# Antibody mutations at the surface of ferrous iron transport protein A

The binder, an antibody Fv, covered a surface of bacterial ferrous iron transport protein A made up of strands and neighboring helices, where hydrophobic side chains lay among acidic ones. All structures and binding effects described here were predicted by computation rather than measured.

Target sequence: MRNLTHGKLNTEYIIKAVETNDKELKEFLFTLGCYEGETVTIISILAENYVIAVKDARYSIDKDLAEVISI

Starting design: VH: EVQLVESGGGLVQPGGSLRLSCAASGFSVREYEIHWVRQAPGKGLEWVASILARKGSTSYADSVKGRFTISADTSKNTAYLQMNSLRAEDTAVYYCARNSYKTGDAGPGRYFAYWGQGTLVTVSS VL: DIQMTQSPSSLSASVGDRVTITCRASQSIDSALAWYQQKPGKAPKLLIYSASTLQSGVPSRFSGSRSGTDFTLTISSLQPEDFATYYCQQYYSSLLTFGQGTKVEIK

Predicted structure:
């Protein structure tokens, strides 16, 4: 199954699911706008961090967070 | 409303120990980085340490490595800075601050829109 | 470590002056730079992040710019409340560093 770390730069993906049993992590990602049906774009990757655009904002999330976002 | 409140500062002799607390509200310390930044009297800002409790990740400035330990208790939504082997140059106001995940085109959001009020640590004979 | 060198270390200015403070990084940090204002006895206040993005609630007379590894904070028309010390900070590295500060004083 493909997650955000497999995505191409500057390509818009639709989030299919947030794949984790960690309810707190899932709720946190929801506050950023990272939930099923929302679009996400990788703007840049710096070492272990993914700069993403979601809704009207850009965030830097680590690889562990990017790995739970199914696309 | 995001808030950070430091406590535990005071007067301590060289070689002594002190534990600072950073009580947080309005967000989870598990999911955000908590940073300690200090400022010696009349001097500039110096980053000291950070923790991301979700990963157990910590980082320290070279000036405090081996002497200071940052930790968090997610059930109390509080971060701590254990300071051992204190020196006169550790005298400073200690601030805790929270990162932001928000950023531009590059870099993590390790800038600080939210700071506590600071707590003074004086290391003197 | 990434060193941040601010200049000048202090300056004197009058209300209404255009003030420019510079910060140079010892290596490329992309736009991972923030500016803070600090008044005596207070915590720093974030002015700008991502080199040029104005933090919510900060007056529009503040602006930031980048040219390579050189970063500039500009106050277009200095106000009485702007007399303070200003710090830059890089957040490209996980080992965060601040510039040494620029004190802006009343002339």
């Amino acid at each position: 199954m493909r997650n955000l770390t497999h995505g191409k730069l500057n390509t818009e993906y639709i989030i299919k699911a947030v794949e984790t049993n960690d309810k707190e992590l899932k709720e946190f990602l929801f506050t950023l706008g990272c939930y099923e049906g929302e679009t996400v774009t990788i703007i840049s990757i710096l070492a272990e961090n993914y700069v993403i655009a979601v809704k009207d904002a850009r965030y830097s999330i680590d690889k562990d967070l990017a790995e739970v976002i199914s696309i | 409303e995001v808030q950070l409140v430091e406590s535990g500062g005071g007067l301590v002799q060289p070689g002594g120990s002190l534990r600072l607390s950073c009580a947080a509200s309005g967000f989870s310390v598990r999911e955000y980085e908590i940073h300690w930044v200090r400022q010696a009297p009349g001097k500039g800002l110096e980053w000291v340490a950070s923790i991301l409790a979700r990963k157990g990740s910590t980082s320290y400035a070279d000036s405090v490595k081996g002497r200071f330990t940052i930790s968090a208790d997610t059930s109390k939504n509080t971060a701590y800075l254990q300071m051992n082997s204190l020196r006169a140059e550790d005298t400073a106001v200690y601030y805790c601050a929270r990162n932001s995940y928000k950023t531009g085109d590059a870099g993590p959001g390790r800038y600080f829109a939210y700071w506590g009020q600071g707590t003074l640590v004086t290391v003197s004979s | 470590d990434i060193q941040m060198t601010q200049s000048p270390s202090s300056l004197s200015a009058s209300v209404g002056d255009r003030v420019t403070i510079t910060c140079r990084a010892s290596q490329s940090i992309d736009s991972a730079l923030a500016w803070y204002q600090q008044k005596p006895g207070k915590a720093p206040k974030l002015l700008i992040y991502s080199a040029s993005t104005l933090q919510s609630g900060v007056p529009s007379r503040f602006s930031g710019s980048r040219s390579g590894t050189d970063f500039t904070l500009t106050i277009s028309s200095l106000q009485p409340e702007d007399f303070a010390t200003y710090y830059c900070q890089q957040y490209y590295s996980s080992l965060l560093t601040f510039g040494q500060g620029t004190k802006v004083e009343i002339k």

Binder residues carry H: for the heavy chain or L: for the light chain, and target residues have no prefix. Numbering runs sequentially along each chain. Each trial was compared with the baseline, the best design up to that point.

## Trial 1: H:K55T + H:G104S

H:K55 in CDR-H2 formed a salt bridge with D62, and H:G104 in CDR-H3 grazed V51 and R58. Predicted binding was greatly reduced, and no reliable pose emerged. Threonine cannot supply lysine's charge, and serine restricts a flexible backbone position, so either could have contributed.

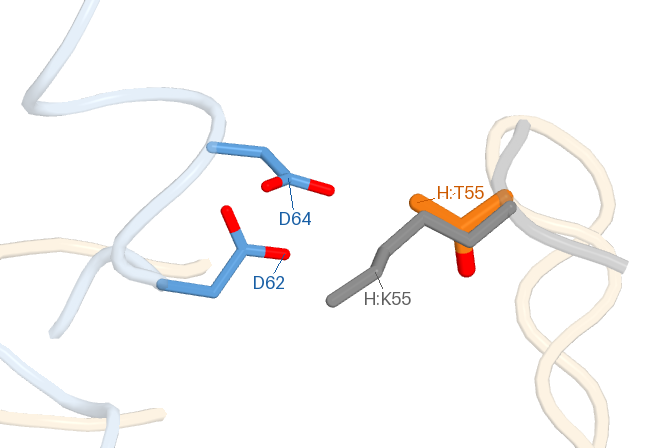
H:K55T near D62 and D64, overlaid on the baseline pose, with the old side chain gray, the new one orange and target residues blue. Dashes in these pictures mark polar contacts in a single prediction; the text follows the consensus of the predictions, so the two can differ.

## Trial 2: H:T103S + H:P108I

In CDR-H3, H:T103 packed against V51, Y59 and S60 and made a backbone-to-backbone hydrogen bond with R58. H:P108 rested on N49. The modelled interface deteriorated severely, leaving the binder's placement uncertain. Losing threonine's methyl group or proline's ring may have unsettled the loop.

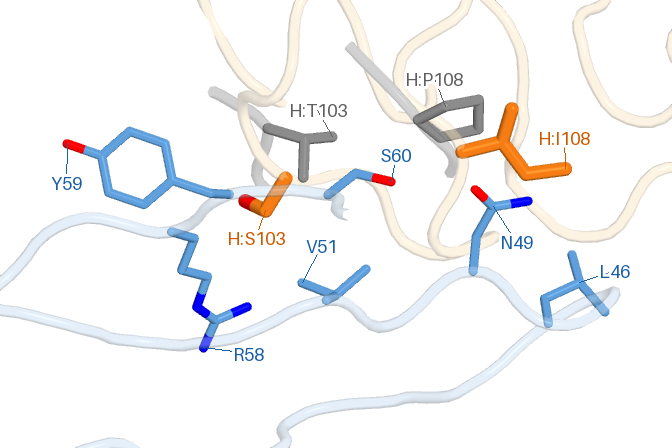
H:T103S + H:P108I with L46, N49, V51, R58, Y59 and S60.

## Trial 3: H:Y101Q + H:G107S

H:Y101 in CDR-H3 lay against helix residue F28 and hydrogen-bonded to S60, backbone to backbone. H:G107 brushed L46, V51 and S60. The pair was computed to be highly unfavorable and gave no dependable pose. Glutamine lacks a ring to set against F28, although the serine could also have mattered.

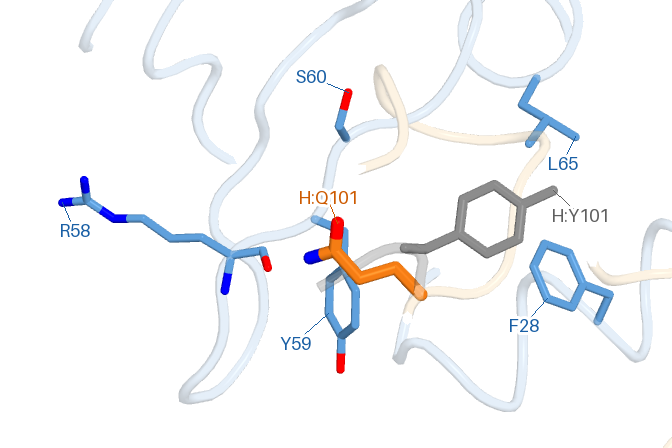
H:Y101Q near F28, S60 and L65, overlaid on the baseline pose.

## Trial 4: H:E31N + H:R54K

H:E31 in CDR-H1 contacted F28 but sat close to the like-charged E24. H:R54 in CDR-H2 paired with D62 and touched L65. Predicted binding was sharply reduced, and the complex could not be modelled with confidence. Charge alone offered no explanation, since asparagine removed a likely repulsion and lysine remained positive.

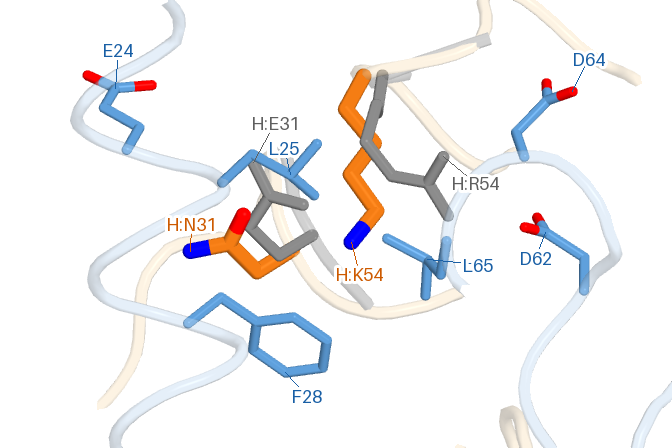
H:E31N + H:R54K near E24, F28, D62 and L65, overlaid on the baseline pose.

## Trial 5: H:Y101H + H:D105S

H:Y101 engaged F28 and the S60 backbone, whereas H:D105 only skimmed S44, V51 and R58. The modelled interface deteriorated drastically, with no trustworthy pose. Histidine's smaller, more polar ring may have suited F28 poorly, but its effect was not separated from the loss of aspartate.

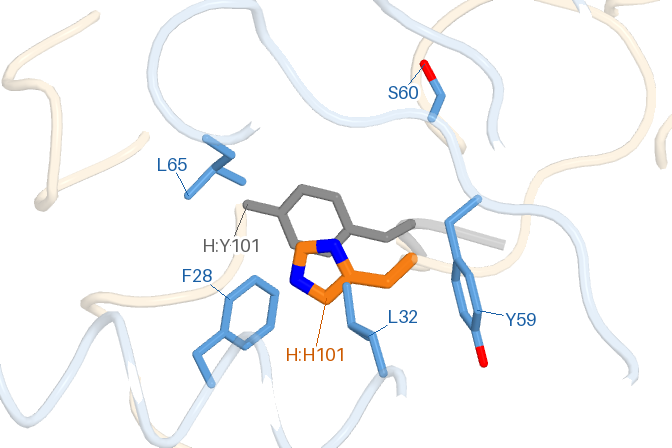
H:Y101H near F28, L32 and L65, overlaid on the baseline pose.

## Trial 6: H:E31F + H:T103V

H:E31 touched F28 beside the acidic E24, and H:T103 lay across V51, Y59 and S60. The modelled interface improved, and this variant became the baseline.

H:F31 packed against E24, L25 and F28. H:V103 kept threonine's contacts, including the backbone bond, and added packing against R58. Phenylalanine plausibly exchanged repulsion for hydrophobic contact, while valine preserved threonine's shape without its hydroxyl. Their individual contributions were unresolved.

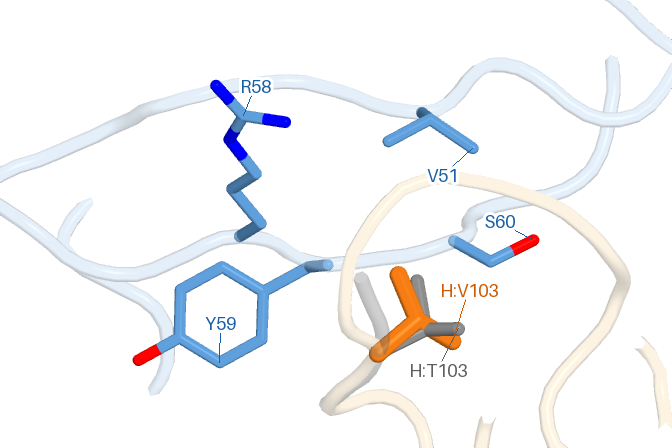
H:T103V with V51, R58, Y59 and S60.

## Trial 7: H:Y101W + H:G104A

In the new baseline, H:Y101 touched L65 as well as F28, and H:G104 remained marginal to V51 and R58. Predicted binding was essentially unchanged, so the baseline stood.

H:W101 retained F28 and the S60 backbone bond but lost L65. The H:A104 backbone hydrogen-bonded to R58, while H:V103 lost its packing on S60. These gains and losses may have cancelled.

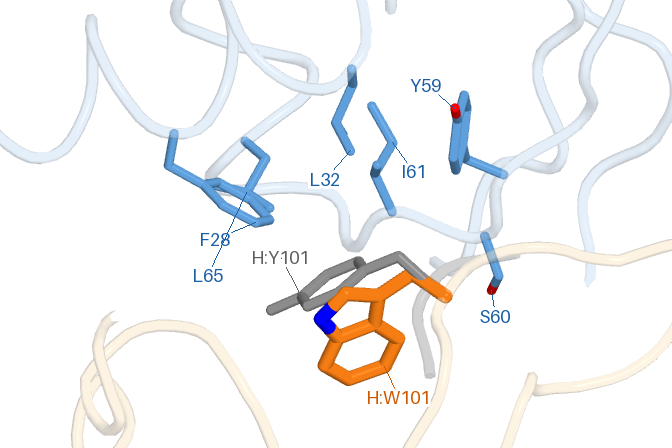
H:Y101W with F28, S60 and L65.

## Trial 8: H:L52K + H:Y101W

H:L52 in CDR-H2 made slight contact with D62, and H:Y101 bridged F28 and L65. This combination was computed to be strongly unfavorable.

H:K52 found no stable partner, although H:W101 packed against F28, S60, I61 and L65, and H:R54 gained a salt bridge with D64. The added contacts did not explain the result. An unpaired lysine near the interface may have been costly, but it was not tested alone.

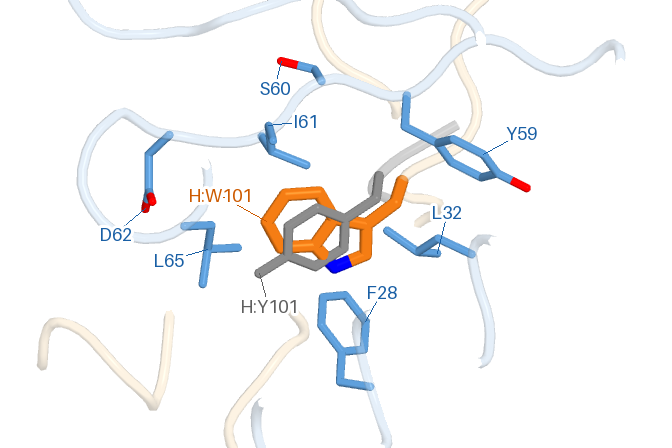
H:Y101W with F28, S60, I61 and L65.

## Trial 9: H:F31Y + H:G109Q

H:F31 covered E24, L25 and F28, while H:G109 in CDR-H3 grazed S60. A large deterioration of the modelled interface followed.

H:Y31 kept that packing and hydrogen-bonded to D22, H:Q109 lay against S60, and H:S28 bonded to E24. However, the salt bridge between H:R30 and D22 disappeared. Tyrosine may have competed with arginine for D22, or glutamine may have strained the loop.

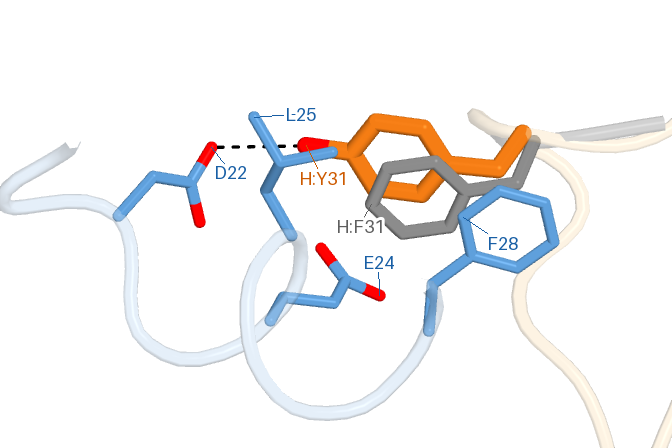
H:F31Y with D22, E24, L25 and F28.

## Trial 10: H:Y32V + H:V103N

H:Y32 in CDR-H1 rested on F28, and H:V103 packed against V51, R58, Y59 and S60. Predicted binding was much reduced.

H:V32 made no persistent contact, and H:N103 kept only the backbone bond with R58. New contact between H:A106 and L46 did not compensate. Valine was probably too short to reach F28, and asparagine too polar for the strand surface.

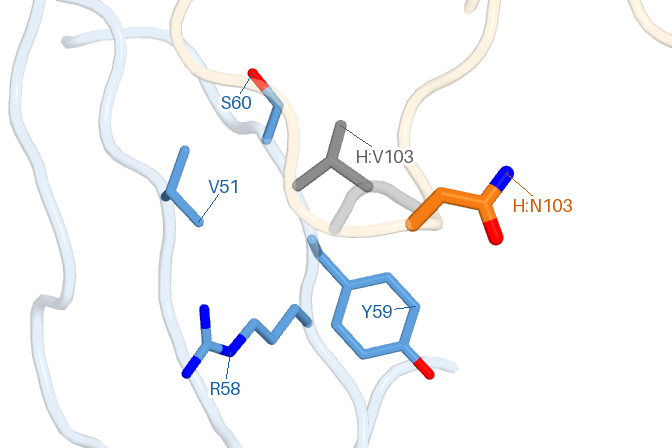
H:V103N with V51, R58, Y59 and S60.

## Trial 11: H:K102D + H:A106G

Within CDR-H3, H:K102 lay along Y59 and H:A106 brushed V51. The pair was computed to be unfavorable.

H:D102 still touched Y59, but H:G106 had no lasting contact and H:V103 lost its packing against R58. A short acidic side chain may have covered the aromatic ring less well than lysine, and glycine may have loosened the loop.

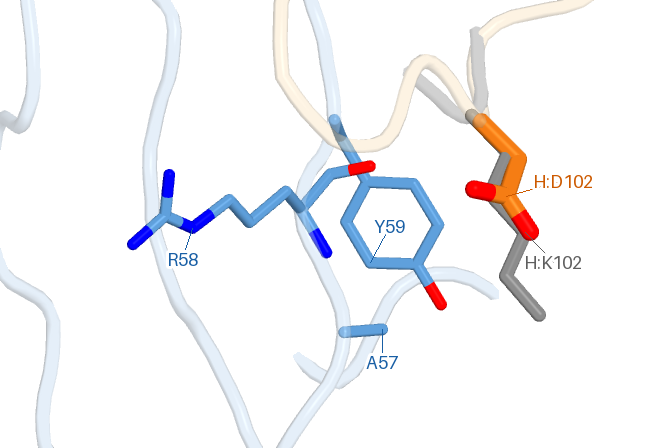
H:K102D with A57, R58 and Y59.

## Trial 12: H:Y32W + H:V103I

H:Y32 contacted F28, and H:V103 sat on V51 and the strand from R58 to S60. The modelled interface deteriorated markedly.

Both larger side chains kept their predecessors' partners, so the contacts left the result unexplained. One or both positions may have had little room for extra bulk.

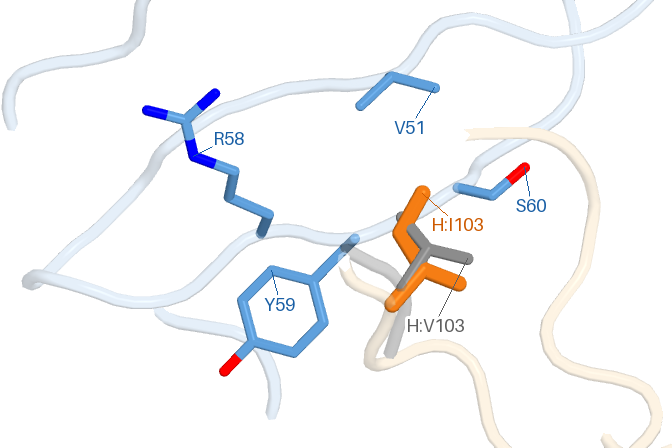
H:V103I with V51, R58, Y59 and S60.

## Trial 13: H:R54H + H:G104Q

H:R54 formed a salt bridge with D62 and touched L65, while H:G104 skimmed V51 and R58. Predicted binding stayed about level, and the baseline was retained.

H:H54 hydrogen-bonded to D62 and kept L65, and the H:Q104 backbone bonded to R58. H:K55 exchanged its D62 salt bridge for packing, and H:V103 lost packing against R58. H:A106 and H:P108 settled onto L46 and N49, respectively. The new contacts apparently offset the losses.

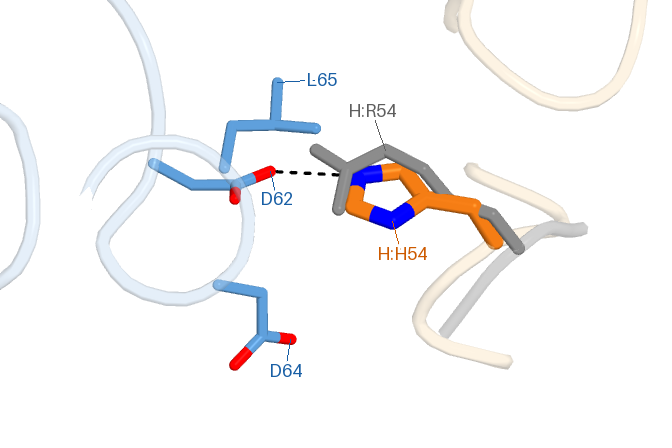
H:R54H with D62, D64 and L65.

## Trial 14: H:R54Y + H:V103W

H:R54 engaged D62 and L65, and H:V103 occupied the strand surface around V51 and Y59. These mutations were computed to be very unfavorable.

H:Y54 packed against D64 and L65 but made no bond to D62. H:W103 kept valine's contacts and also reached L46. Loss of the D62 interaction or crowding by tryptophan could have outweighed the wider packing.

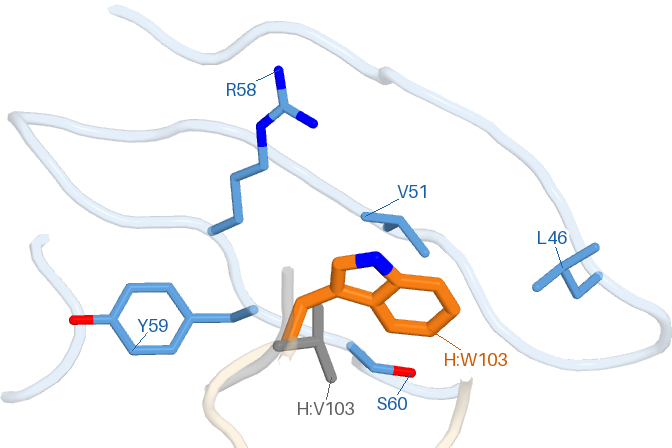
H:V103W with L46, V51, R58, Y59 and S60.

## Trial 15: H:G107H + H:P108G

H:G107 lightly touched S60, and H:P108 was only loosely in contact with N49 and S60. Predicted binding was improved, and both mutations entered the baseline.

H:H107 hydrogen-bonded to S44 and packed against S44, I45, L46 and V51, while H:G108 had no stable contact. Histidine's polar ring plausibly suited this mixed polar and hydrophobic patch, and glycine may have let the loop position it. Neither was tested alone.

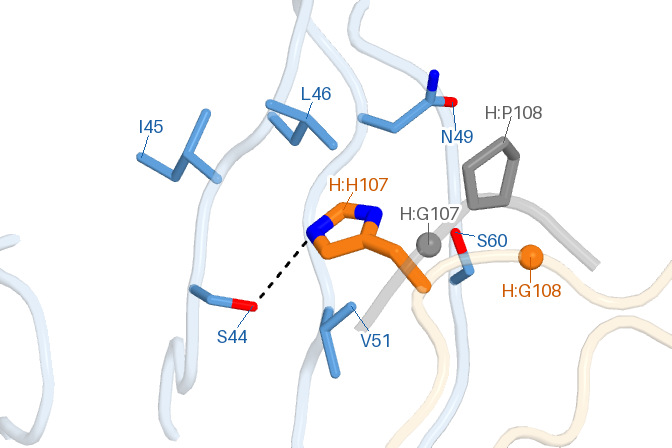
H:G107H + H:P108G with S44, I45, L46 and V51.

## Trial 16: H:A106S + L:L95S

Neither H:A106 nor L:L95, in CDR-L3, made sustained contact with the target. The modelled interface was effectively unaltered, and the mutations were not kept.

H:S106 just grazed V51, and L:S95 remained without a partner. Both positions were probably too peripheral for these changes to matter.

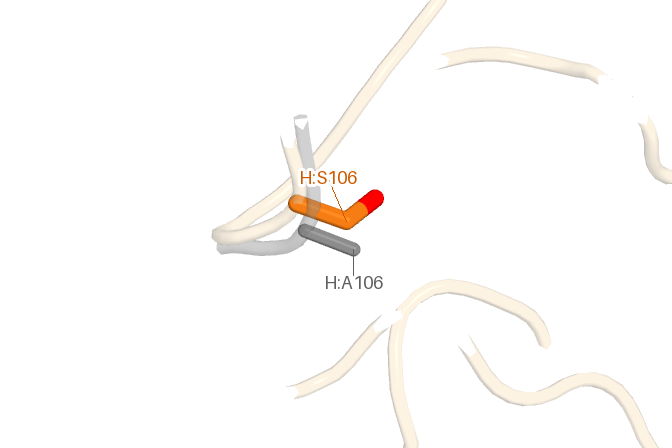
H:A106S, with no target residue close enough to be drawn.

## The final design and the target's preferences

The best design came from trial 15 and carried H:E31F + H:T103V + H:G107H + H:P108G. Its interface was modelled with confidence, and predicted binding was greatly improved over the start.

Final design: VH: EVQLVESGGGLVQPGGSLRLSCAASGFSVRFYEIHWVRQAPGKGLEWVASILARKGSTSYADSVKGRFTISADTSKNTAYLQMNSLRAEDTAVYYCARNSYKVGDAHGGRYFAYWGQGTLVTVSS VL: DIQMTQSPSSLSASVGDRVTITCRASQSIDSALAWYQQKPGKAPKLLIYSASTLQSGVPSRFSGSRSGTDFTLTISSLQPEDFATYYCQQYYSSLLTFGQGTKVEIK

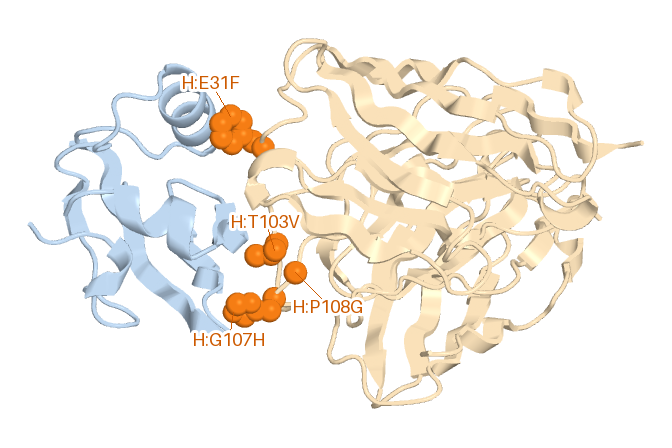
The final complex, with the target pale blue, the binder pale orange and side chains differing from the start as orange spheres.

The predictions favored an interface carried by the heavy chain, with aromatic H:F31, H:Y32 and H:Y101 around F28. Basic residues met the acidic groups: H:R30 paired with D22 and E24, H:R54 with D62, and H:K55 with D62 and D64. Along the strands, the preferred arrangement had the long H:K102 against Y59 and the compact, nonpolar H:V103 against R58 and Y59, with backbone bonds from H:Y101 to S60 and H:V103 to R58. The polar ring of H:H107, next to a flexible H:G108, covered S44 to L46 and V51.

Because mutations came in pairs, the cautions remained tentative. The predictions argued against an acid at H:31 or H:102, smaller polar residues at H:101, replacing H:Y32, and polar or larger substitutes for H:V103. They also disfavored variants that left H:R30 without D22 or position H:54 without a bond to D62, even when new contacts formed elsewhere.